Engineer: What surface of the target does this antibody Fv cover?

Analyst: The target is a GIY-YIG domain-containing protein. The Fv covers part of a helix, the charged loop after it, and neighboring strands leading into the C-terminal tail. Every structure here is modeled and every outcome is a prediction drawn from that modeling, not a measurement.

Engineer: These are the sequences, numbered sequentially along each chain rather than by an antibody scheme.

Target: MKGTYTLLIKVPKNIEVRIGKLGKINFKKGFYAYVGSALNGLEKRIERHLRKEKKLRWHIDYLLENAEIAEVIYAETDARVECKIAGKLNENLEFVKKFGCSDCKCKSHLFYHTNFSELNNMISEAFKKNKLPWKKLQQRV

Starting design: VH: QVQLVQSGAEVKKPGASVKVSCKASGYISTLQLMHWVRQAPGQGLEWMGYIFPALSYAKYNEKFKGKATMTSDTSASTAYMELSSLRSDDTAVYYCARGAVSGGYILAYWGQGTTVTVSS VL: DIVMTQSPSTLSASVGDRVTITCKASQSVGSRLAWYQQKPGKAPKLLISDASTLQSGVPSRFSGSGSGTEFTLTISSLQPDDFATYFCQQANSLPVTFGQGTKLEIK

Modelled complex:
């Protein structure tokens, strides 16, 4: 499966984390949206983000050592829309500069909000505006 | 409280197949994996693989590829494991299990086990 | 595959004894190790996760320690309910692997 996804991440308290070559970054208590894509094996990619047992490779891996994924919003697509989703979120959300975007022109792929429901709605709207029939995985059903 | 309830014991002849079910109840998360573990008589525990039910994604221990097929019915909160071309050395107790947190390989919750006996 | 080796295979002990079970991994698993208790005819029960984290409802006489390749499960004062088989399990890499088990018997 090929597609685009967003991780809704809960950071339960203010933390300072070393994010690879980005150095030490302060993360505020609240909720984060991480935008990514998988060119091969979307299911494998999502599973990798969920598990803690992995070699730390990407910026997101360092953050997830200290935070929980509360939801995953995803869409199967052949279209390259990761940066379009990130751009849409960037219009209205605080972001962590250069996070997860070493190979693109985006300002960031990690966004912050204090309110879970509002962040969730903004993500859903970004998918909708890009005509992505999205699905959701969540901690509770 | 999470509970995993498995289907009943099965007695099969060599060459047949069997499908074991595992129904999850209580606290249900679409982010969870369902693992399968076997225990042959008088032996230890052997991990067979897992399914990620929400994505219909399965990962198998190489030893069980071609022998085991893991599927799920998310609307019924039920995972399945089918064993094909049964042999006498497939006689074992088969457990489903899952972690306390999403994506974990440490198994906090276990089904009661399903005994599969393969005899001529 | 990471091979998990437990010792001893069988341990005889009396109520009140302090017992220690050792688990060795063929390569480092960090702290990604669990301990399970299994009684005859029953499913395994998770006792300890992440080498040393005691699970809810597990008596405090159980403890775990270690990292890398060597781990121990300790029962500080053995109770009648503790006679069972114990398994370690690494969660560092696939395939997930278990130790061969340690049967704890009443002396």
């Amino acid at each position: 499966m090929k597609g685009t996804y967003t991780l809704l991440i809960k950071v339960p308290k203010n933390i300072e984390v070393r994010i690879g070559k980005l150095g030490k970054i302060n993360f505020k208590k609240g909720f984060y949206a991480y935008v990514g894509s998988a060119l091969n094996g979307l299911e494998k990619r999502i599973e990798r983000h969920l598990r803690k047992e992995k070699k730390l490779r990407w910026h997101i891996d360092y953050l997830l050592e200290n935070a929980e994924i509360a939801e995953v919003i995803y869409a199967e697509t052949d279209a390259r829309v990761e940066c379009k989703i990130a751009g849409k979120l960037n219009e209205n959300l605080e972001f962590v500069k250069k996070f997860g975007c070493s190979d693109c022109k985006c300002k960031s792929h990690l966004f912050y909000h204090t309110n879970f429901s509002e962040l969730n709605n903004m993500i859903s709207e970004a998918f909708k505006k890009n005509k992505l029939p999205w699905k959701k995985l969540q901690q509770r059903v | 409280q999470v509970q995993l309830v498995q289907s009943g014991a099965e007695v099969k002849k060599p060459g047949a197949s069997v499908k074991v079910s595992c129904k999850a109840s209580g606290y249900i998360s679409t982010l969870q994996l369902m693992h399968w573990v076997r225990q042959a008589p008088g032996q230890g525990l052997e991990w067979m693989g897992y399914i990620f039910p929400a994505l219909s994604y399965a990962k198998y221990n190489e030893k069980f590829k071609g022998k085991a097929t893991m599927t799920s019915d998310t609307s019924a909160s039920t995972a399945y494991m089918e064993l094909s071309s049964l042999r006498s050395d497939d006689t074992a107790v088969y457990y489903c299990a899952r972690g306390a947190v999403s994506g974990g390989y440490i198994l906090a919750y276990w089904g009661q086990g399903t005994t599969v006996t393969v005899s001529s | 595959d990471i091979v998990m080796t437990q010792s001893p295979s069988t341990l005889s002990a009396s109520v009140g004894d302090r017992v220690t079970i050792t688990c060795k991994a063929s390569q480092s698993v960090g702290s990604r190790l669990a301990w399970y208790q299994q009684k005859p005819g029953k499913a395994p029960k998770l006792l300890i996760s992440d080498a040393s984290t005691l699970q809810s409802g597990v008596p405090s006489r159980f403890s775990g320690s270690g990292s890398g390749t060597e781990f121990t499960l300790t029962i500080s004062s053995l109770q009648p309910d503790d006679f069972a088989t114990y398994f370690c399990q690494q969660a560092n890499s696939l395939p997930v692997t278990f130790g061969q088990g340690t049967k704890l018997e009443i002396k």

Where does this first template make contact?

Analyst: Heavy-chain CDR-H1 follows target Leu137 through Val141. CDR-H2 lies against the target helix from Glu43 to Leu50, and heavy-chain Tyr105 in CDR-H3 rests on target Arg51.

Engineer: How does the first trial, heavy-chain Gly103Asp, fare?

Analyst: It ranks lower than the template. This CDR-H3 glycine only grazes target Leu50 and Arg51. The aspartate variant cannot be placed reliably on the target, so its contacts offer no explanation.

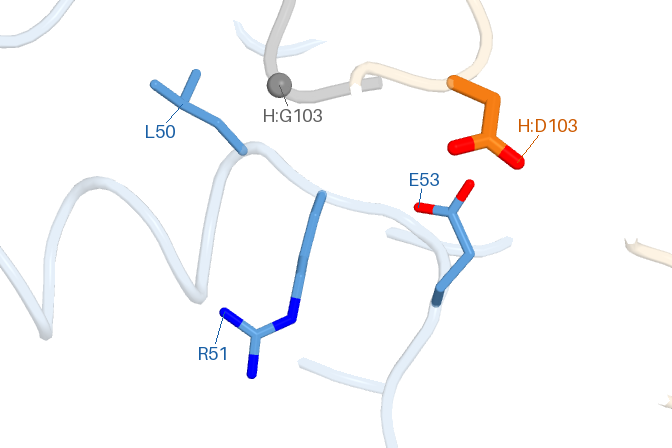
Heavy-chain Gly103Asp is laid onto the earlier pose near target Leu50, Arg51 and Glu53, with the old residue gray, the new one orange and target residues blue. Only one of the repeated predictions is pictured each time, with dashes for its possible hydrogen bonds; a bond that most other predictions lack is treated as absent in the text.

Engineer: What about heavy-chain Gly103Ser?

Analyst: Predicted affinity rises, and this becomes the template. Glycine's faint contacts give way to a serine with no consistent target partner, so direct contact does not account for the gain. An effect on loop shape is possible.

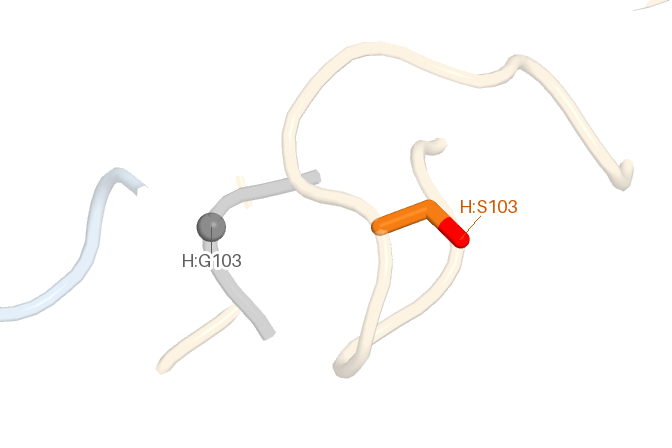
Heavy-chain Gly103Ser is shown with the old binder laid onto the new pose and no target residue close enough to draw.

Engineer: And next door, heavy-chain Ser102Pro?

Analyst: That mutation is predicted to be deleterious, so Ser102 stays. The serine just brushes target Lys52, and the variant's placement is uncertain. Proline restricts the backbone and might distort CDR-H3, but no contact confirms that.

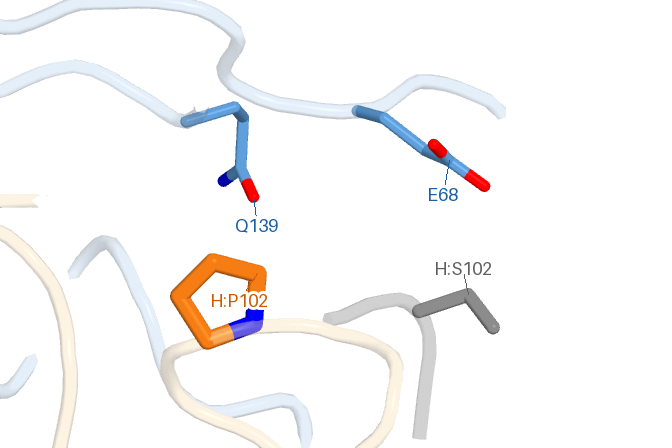
Heavy-chain Ser102Pro is overlaid on the earlier pose, with target Glu68 and Gln139.

Engineer: What happens with heavy-chain Thr30Asp + Gly104Gln?

Analyst: The pair ranks far higher and becomes the template. In CDR-H1, Thr30 touches target Leu137 and hydrogen-bonds to the backbone of target Gln138. Aspartate keeps both interactions, adding a backbone-to-backbone bond with Gln138 and a salt bridge to target Arg140.

In CDR-H3, Gly104 has no lasting contact. Glutamine reaches the backbone of target Leu50 with its side-chain amide, lies against target Arg51, and bonds to target Glu53 through its own backbone. This trial alone cannot divide the credit between the mutations.

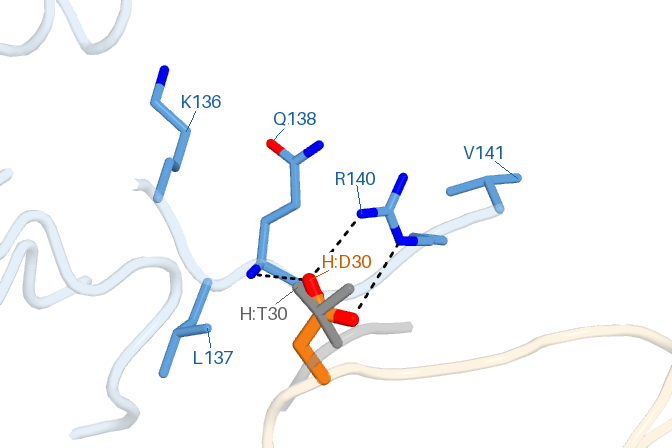
Heavy-chain Thr30Asp appears beside target Leu137, Gln138 and Arg140.

Engineer: How does heavy-chain Gln104Thr compare with that template?

Analyst: Predicted affinity falls sharply, and Gln104 is kept. Threonine hydrogen-bonds to target Glu53 but gives up glutamine's contacts with target Leu50 and Arg51. Its short, branched side chain probably cannot span the same gap. New contacts from heavy-chain Ser103 to Leu50 and heavy-chain Tyr105 to Arg51 evidently do not compensate.

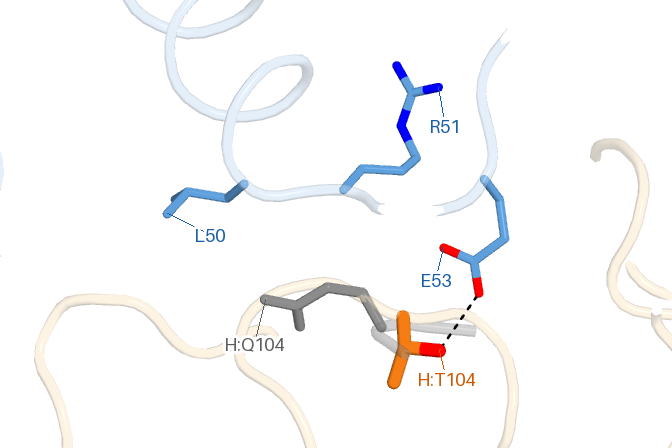
Heavy-chain Gln104Thr is shown with target Leu50, Arg51 and Glu53.

Engineer: What does heavy-chain Phe52Leu do in CDR-H2?

Analyst: It is predicted to be beneficial and joins the template. Phenylalanine sits against Ile46, Glu47 and Leu50 on the target helix, and leucine retains the latter two. Elsewhere, heavy-chain Tyr27 gains packing and a hydrogen bond with target Gln139, heavy-chain Leu31 trades target Gln138 for Ala70, and heavy-chain Ala54 leaves target Leu137. A smaller hydrophobic side chain may let the neighboring loops settle more favorably.

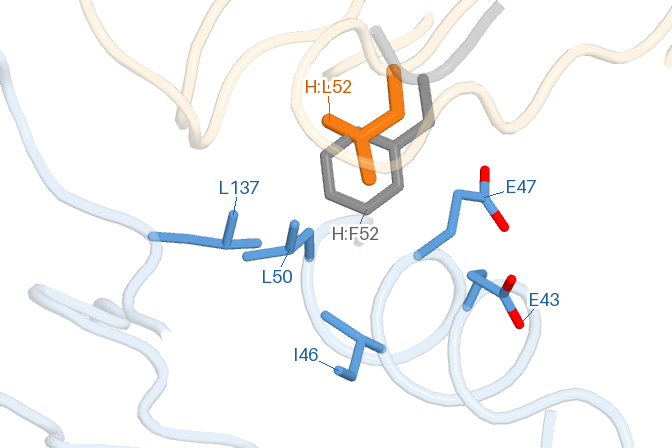
Heavy-chain Phe52Leu is drawn with target Ile46, Glu47 and Leu50.

Engineer: Where does heavy-chain Gln104Ala rank?

Analyst: Lower, so the template stands. Alanine preserves the packing against target Arg51 and the backbone's bond to target Glu53, but it cannot hydrogen-bond to the backbone of target Leu50. That suggests the glutamine amide itself contributes.

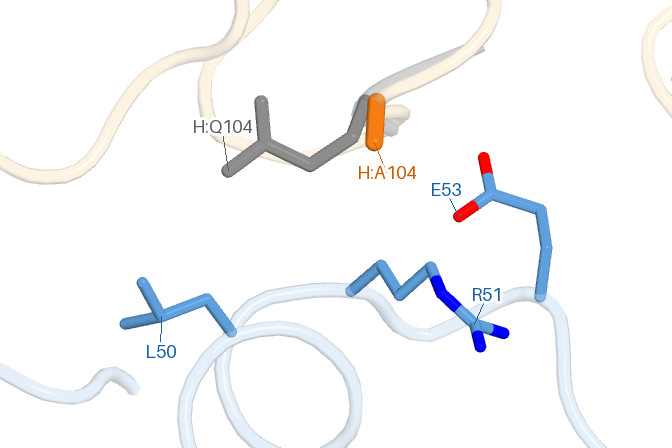
Heavy-chain Gln104Ala appears with target Leu50, Arg51 and Glu53.

Engineer: What about heavy-chain Asp30Thr, restoring the starting residue?

Analyst: Predicted affinity decreases, and Asp30 remains. Threonine keeps the hydrogen bonds to target Gln138, but loses the salt bridge to target Arg140 and the packing along Leu137, Gln138 and Arg140. Heavy-chain Tyr27 and Ile28 also shift their contacts along the tail. With position 30 isolated, aspartate is favored over threonine in this template.

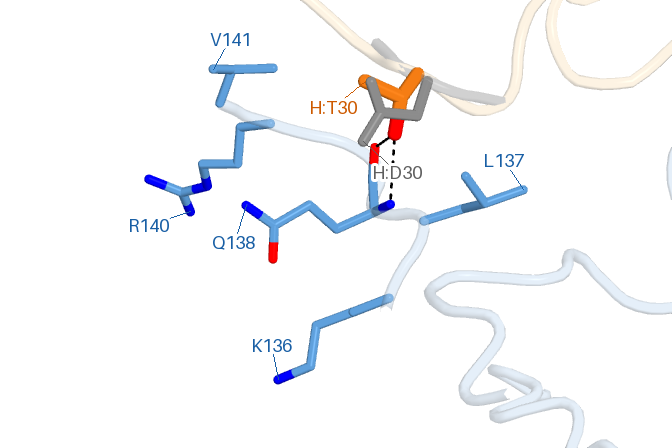
Heavy-chain Asp30Thr is shown along target Lys136 through Val141.

Engineer: How does heavy-chain Ile28Gln + Leu52Ala turn out?

Analyst: It ranks far lower, and neither mutation is kept. Ile28 shares a backbone hydrogen bond with target Arg140, whereas Gln28 finds no stable partner. Leu52 covers target Glu47 and Leu50, whereas Ala52 meets target Asn92, with the Fv docked differently. Alanine may be too small to seat against the helix, but either mutation could drive the change.

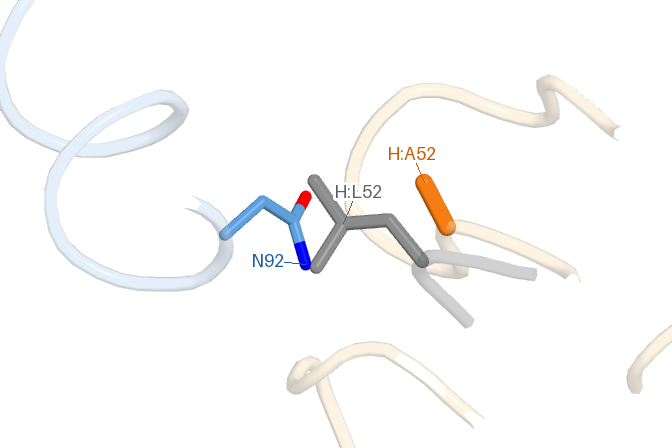
Heavy-chain Leu52Ala is drawn near target Asn92, with the old binder laid onto the new pose.

Engineer: And heavy-chain Tyr105Arg?

Analyst: This trial is predicted to be deleterious, leaving the template unchanged. Both side chains lie against target Arg51 and Glu53, and the backbone bond to Glu53 persists. Arginine, however, brings a positive charge close to Arg51, so repulsion is a likely cost.

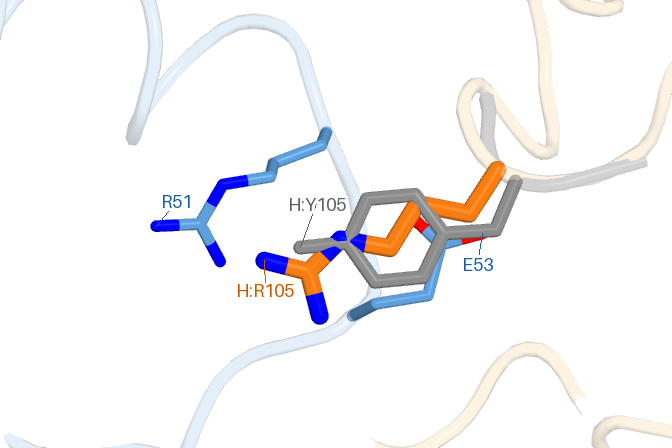
Heavy-chain Tyr105Arg appears beside target Arg51 and Glu53.

Engineer: What does heavy-chain Tyr105Phe give?

Analyst: Predicted affinity falls, so Tyr105 stays. The ring still rests on target Arg51 and Glu53, but the backbone bond to Glu53 disappears. Heavy-chain Gln104 also loses its hold on target Leu50, Arg51 and Glu53, although heavy-chain Tyr50 gains a hydrogen bond to Arg51. Tyrosine's hydroxyl may indirectly help position the loop on this charged surface.

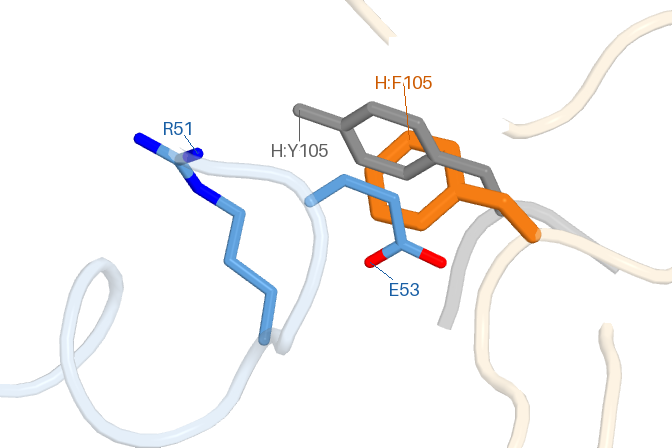
Heavy-chain Tyr105Phe is shown with target Arg51 and Glu53.

Engineer: How about heavy-chain Gln104Ile?

Analyst: There is a large decrease in predicted affinity, and the template keeps glutamine. Isoleucine touches target Leu50 and Arg51 but makes neither of glutamine's hydrogen bonds. Target Glu53 also loses its bond to heavy-chain Tyr105 and its packing with light-chain Arg32, while heavy-chain Leu52 leaves target Glu47. Isoleucine and threonine both branch next to the backbone, which may be why their predicted losses are large while alanine's is more moderate.

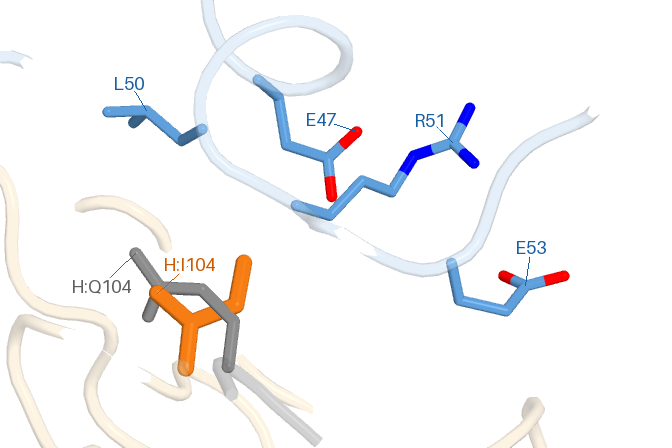
Heavy-chain Gln104Ile is drawn with target Glu47, Leu50, Arg51 and Glu53.

Engineer: What is the outcome for heavy-chain Tyr27Arg + Tyr105Phe?

Analyst: The combination ranks lower and is not carried forward. Tyr27 hydrogen-bonds to target Gln139 and lies against it and Val141, while arginine makes no persistent contact. Phe105 again lacks the backbone bond to target Glu53, and heavy-chain Gln104 loses target Arg51 and Glu53. Light-chain Arg32 swaps its Glu53 contact for a salt bridge to target Glu65. Since Tyr105Phe ranks lower alone, the effect of Tyr27Arg is unresolved.

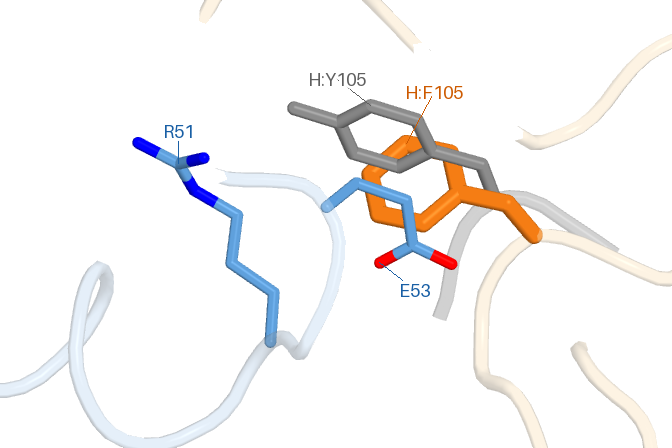
Heavy-chain Tyr105Phe from the paired mutation appears with target Arg51 and Glu53.

Engineer: And heavy-chain Asp30Gln?

Analyst: It is predicted to be neutral, so the template retains Asp30. Glutamine loses the salt bridge to target Arg140, but keeps the bonds to target Gln138 and the packing on Leu137, and reaches Val141. Nearby, heavy-chain Tyr27 moves from target Gln139 to Arg140, and heavy-chain Ser29 gains a bond to the Gln139 backbone. Negative charge therefore seems dispensable when other tail contacts replace it.

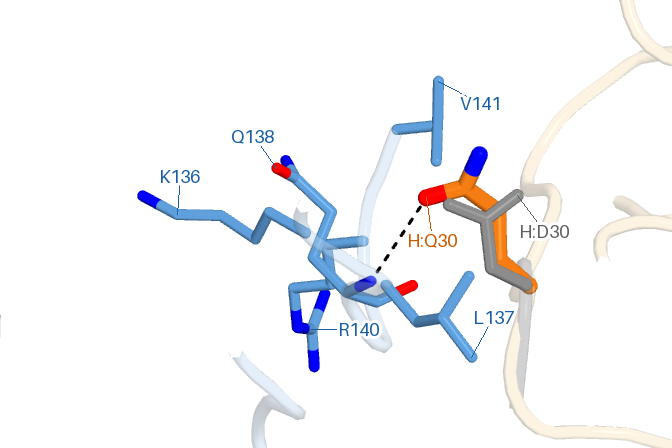
Heavy-chain Asp30Gln is shown beside target Leu137, Gln138, Arg140 and Val141.

Engineer: Which design ranks highest overall?

Analyst: The template carrying heavy-chain Thr30Asp + Phe52Leu + Gly103Ser + Gly104Gln. It ranks far higher than the start, and its interface is modeled with confidence.

Final design: VH: QVQLVQSGAEVKKPGASVKVSCKASGYISDLQLMHWVRQAPGQGLEWMGYILPALSYAKYNEKFKGKATMTSDTSASTAYMELSSLRSDDTAVYYCARGAVSSQYILAYWGQGTTVTVSS VL: DIVMTQSPSTLSASVGDRVTITCKASQSVGSRLAWYQQKPGKAPKLLISDASTLQSGVPSRFSGSGSGTEFTLTISSLQPDDFATYFCQQANSLPVTFGQGTKLEIK

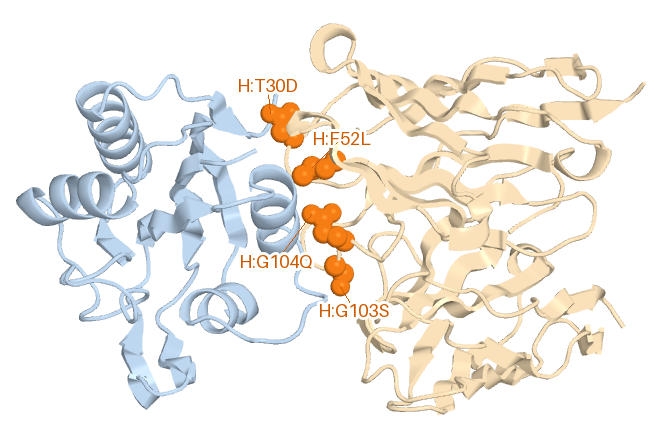
The whole final complex shows the target in pale blue and the binder in pale orange, with side chains that differ from the start as orange spheres.

Engineer: So what does this target want from a binder?

Analyst: The predictions favor an interface carried by the heavy chain. Along the target's tail, that means CDR-H1 backbone hydrogen bonds, with aspartate or glutamine at heavy-chain position 30 rather than threonine. Against the helix, they favor leucine over phenylalanine at heavy-chain position 52, amid packing from heavy-chain Leu31, Tyr50, Leu55 and Tyr57.

At target Leu50 through Glu53, they favor the long, polar side chain of heavy-chain Gln104, flanked by Ser103 and Tyr105. In that heavy-chain loop, they disfavor proline at 102, aspartate at 103, alanine and especially beta-branched residues at 104, and arginine or phenylalanine at 105.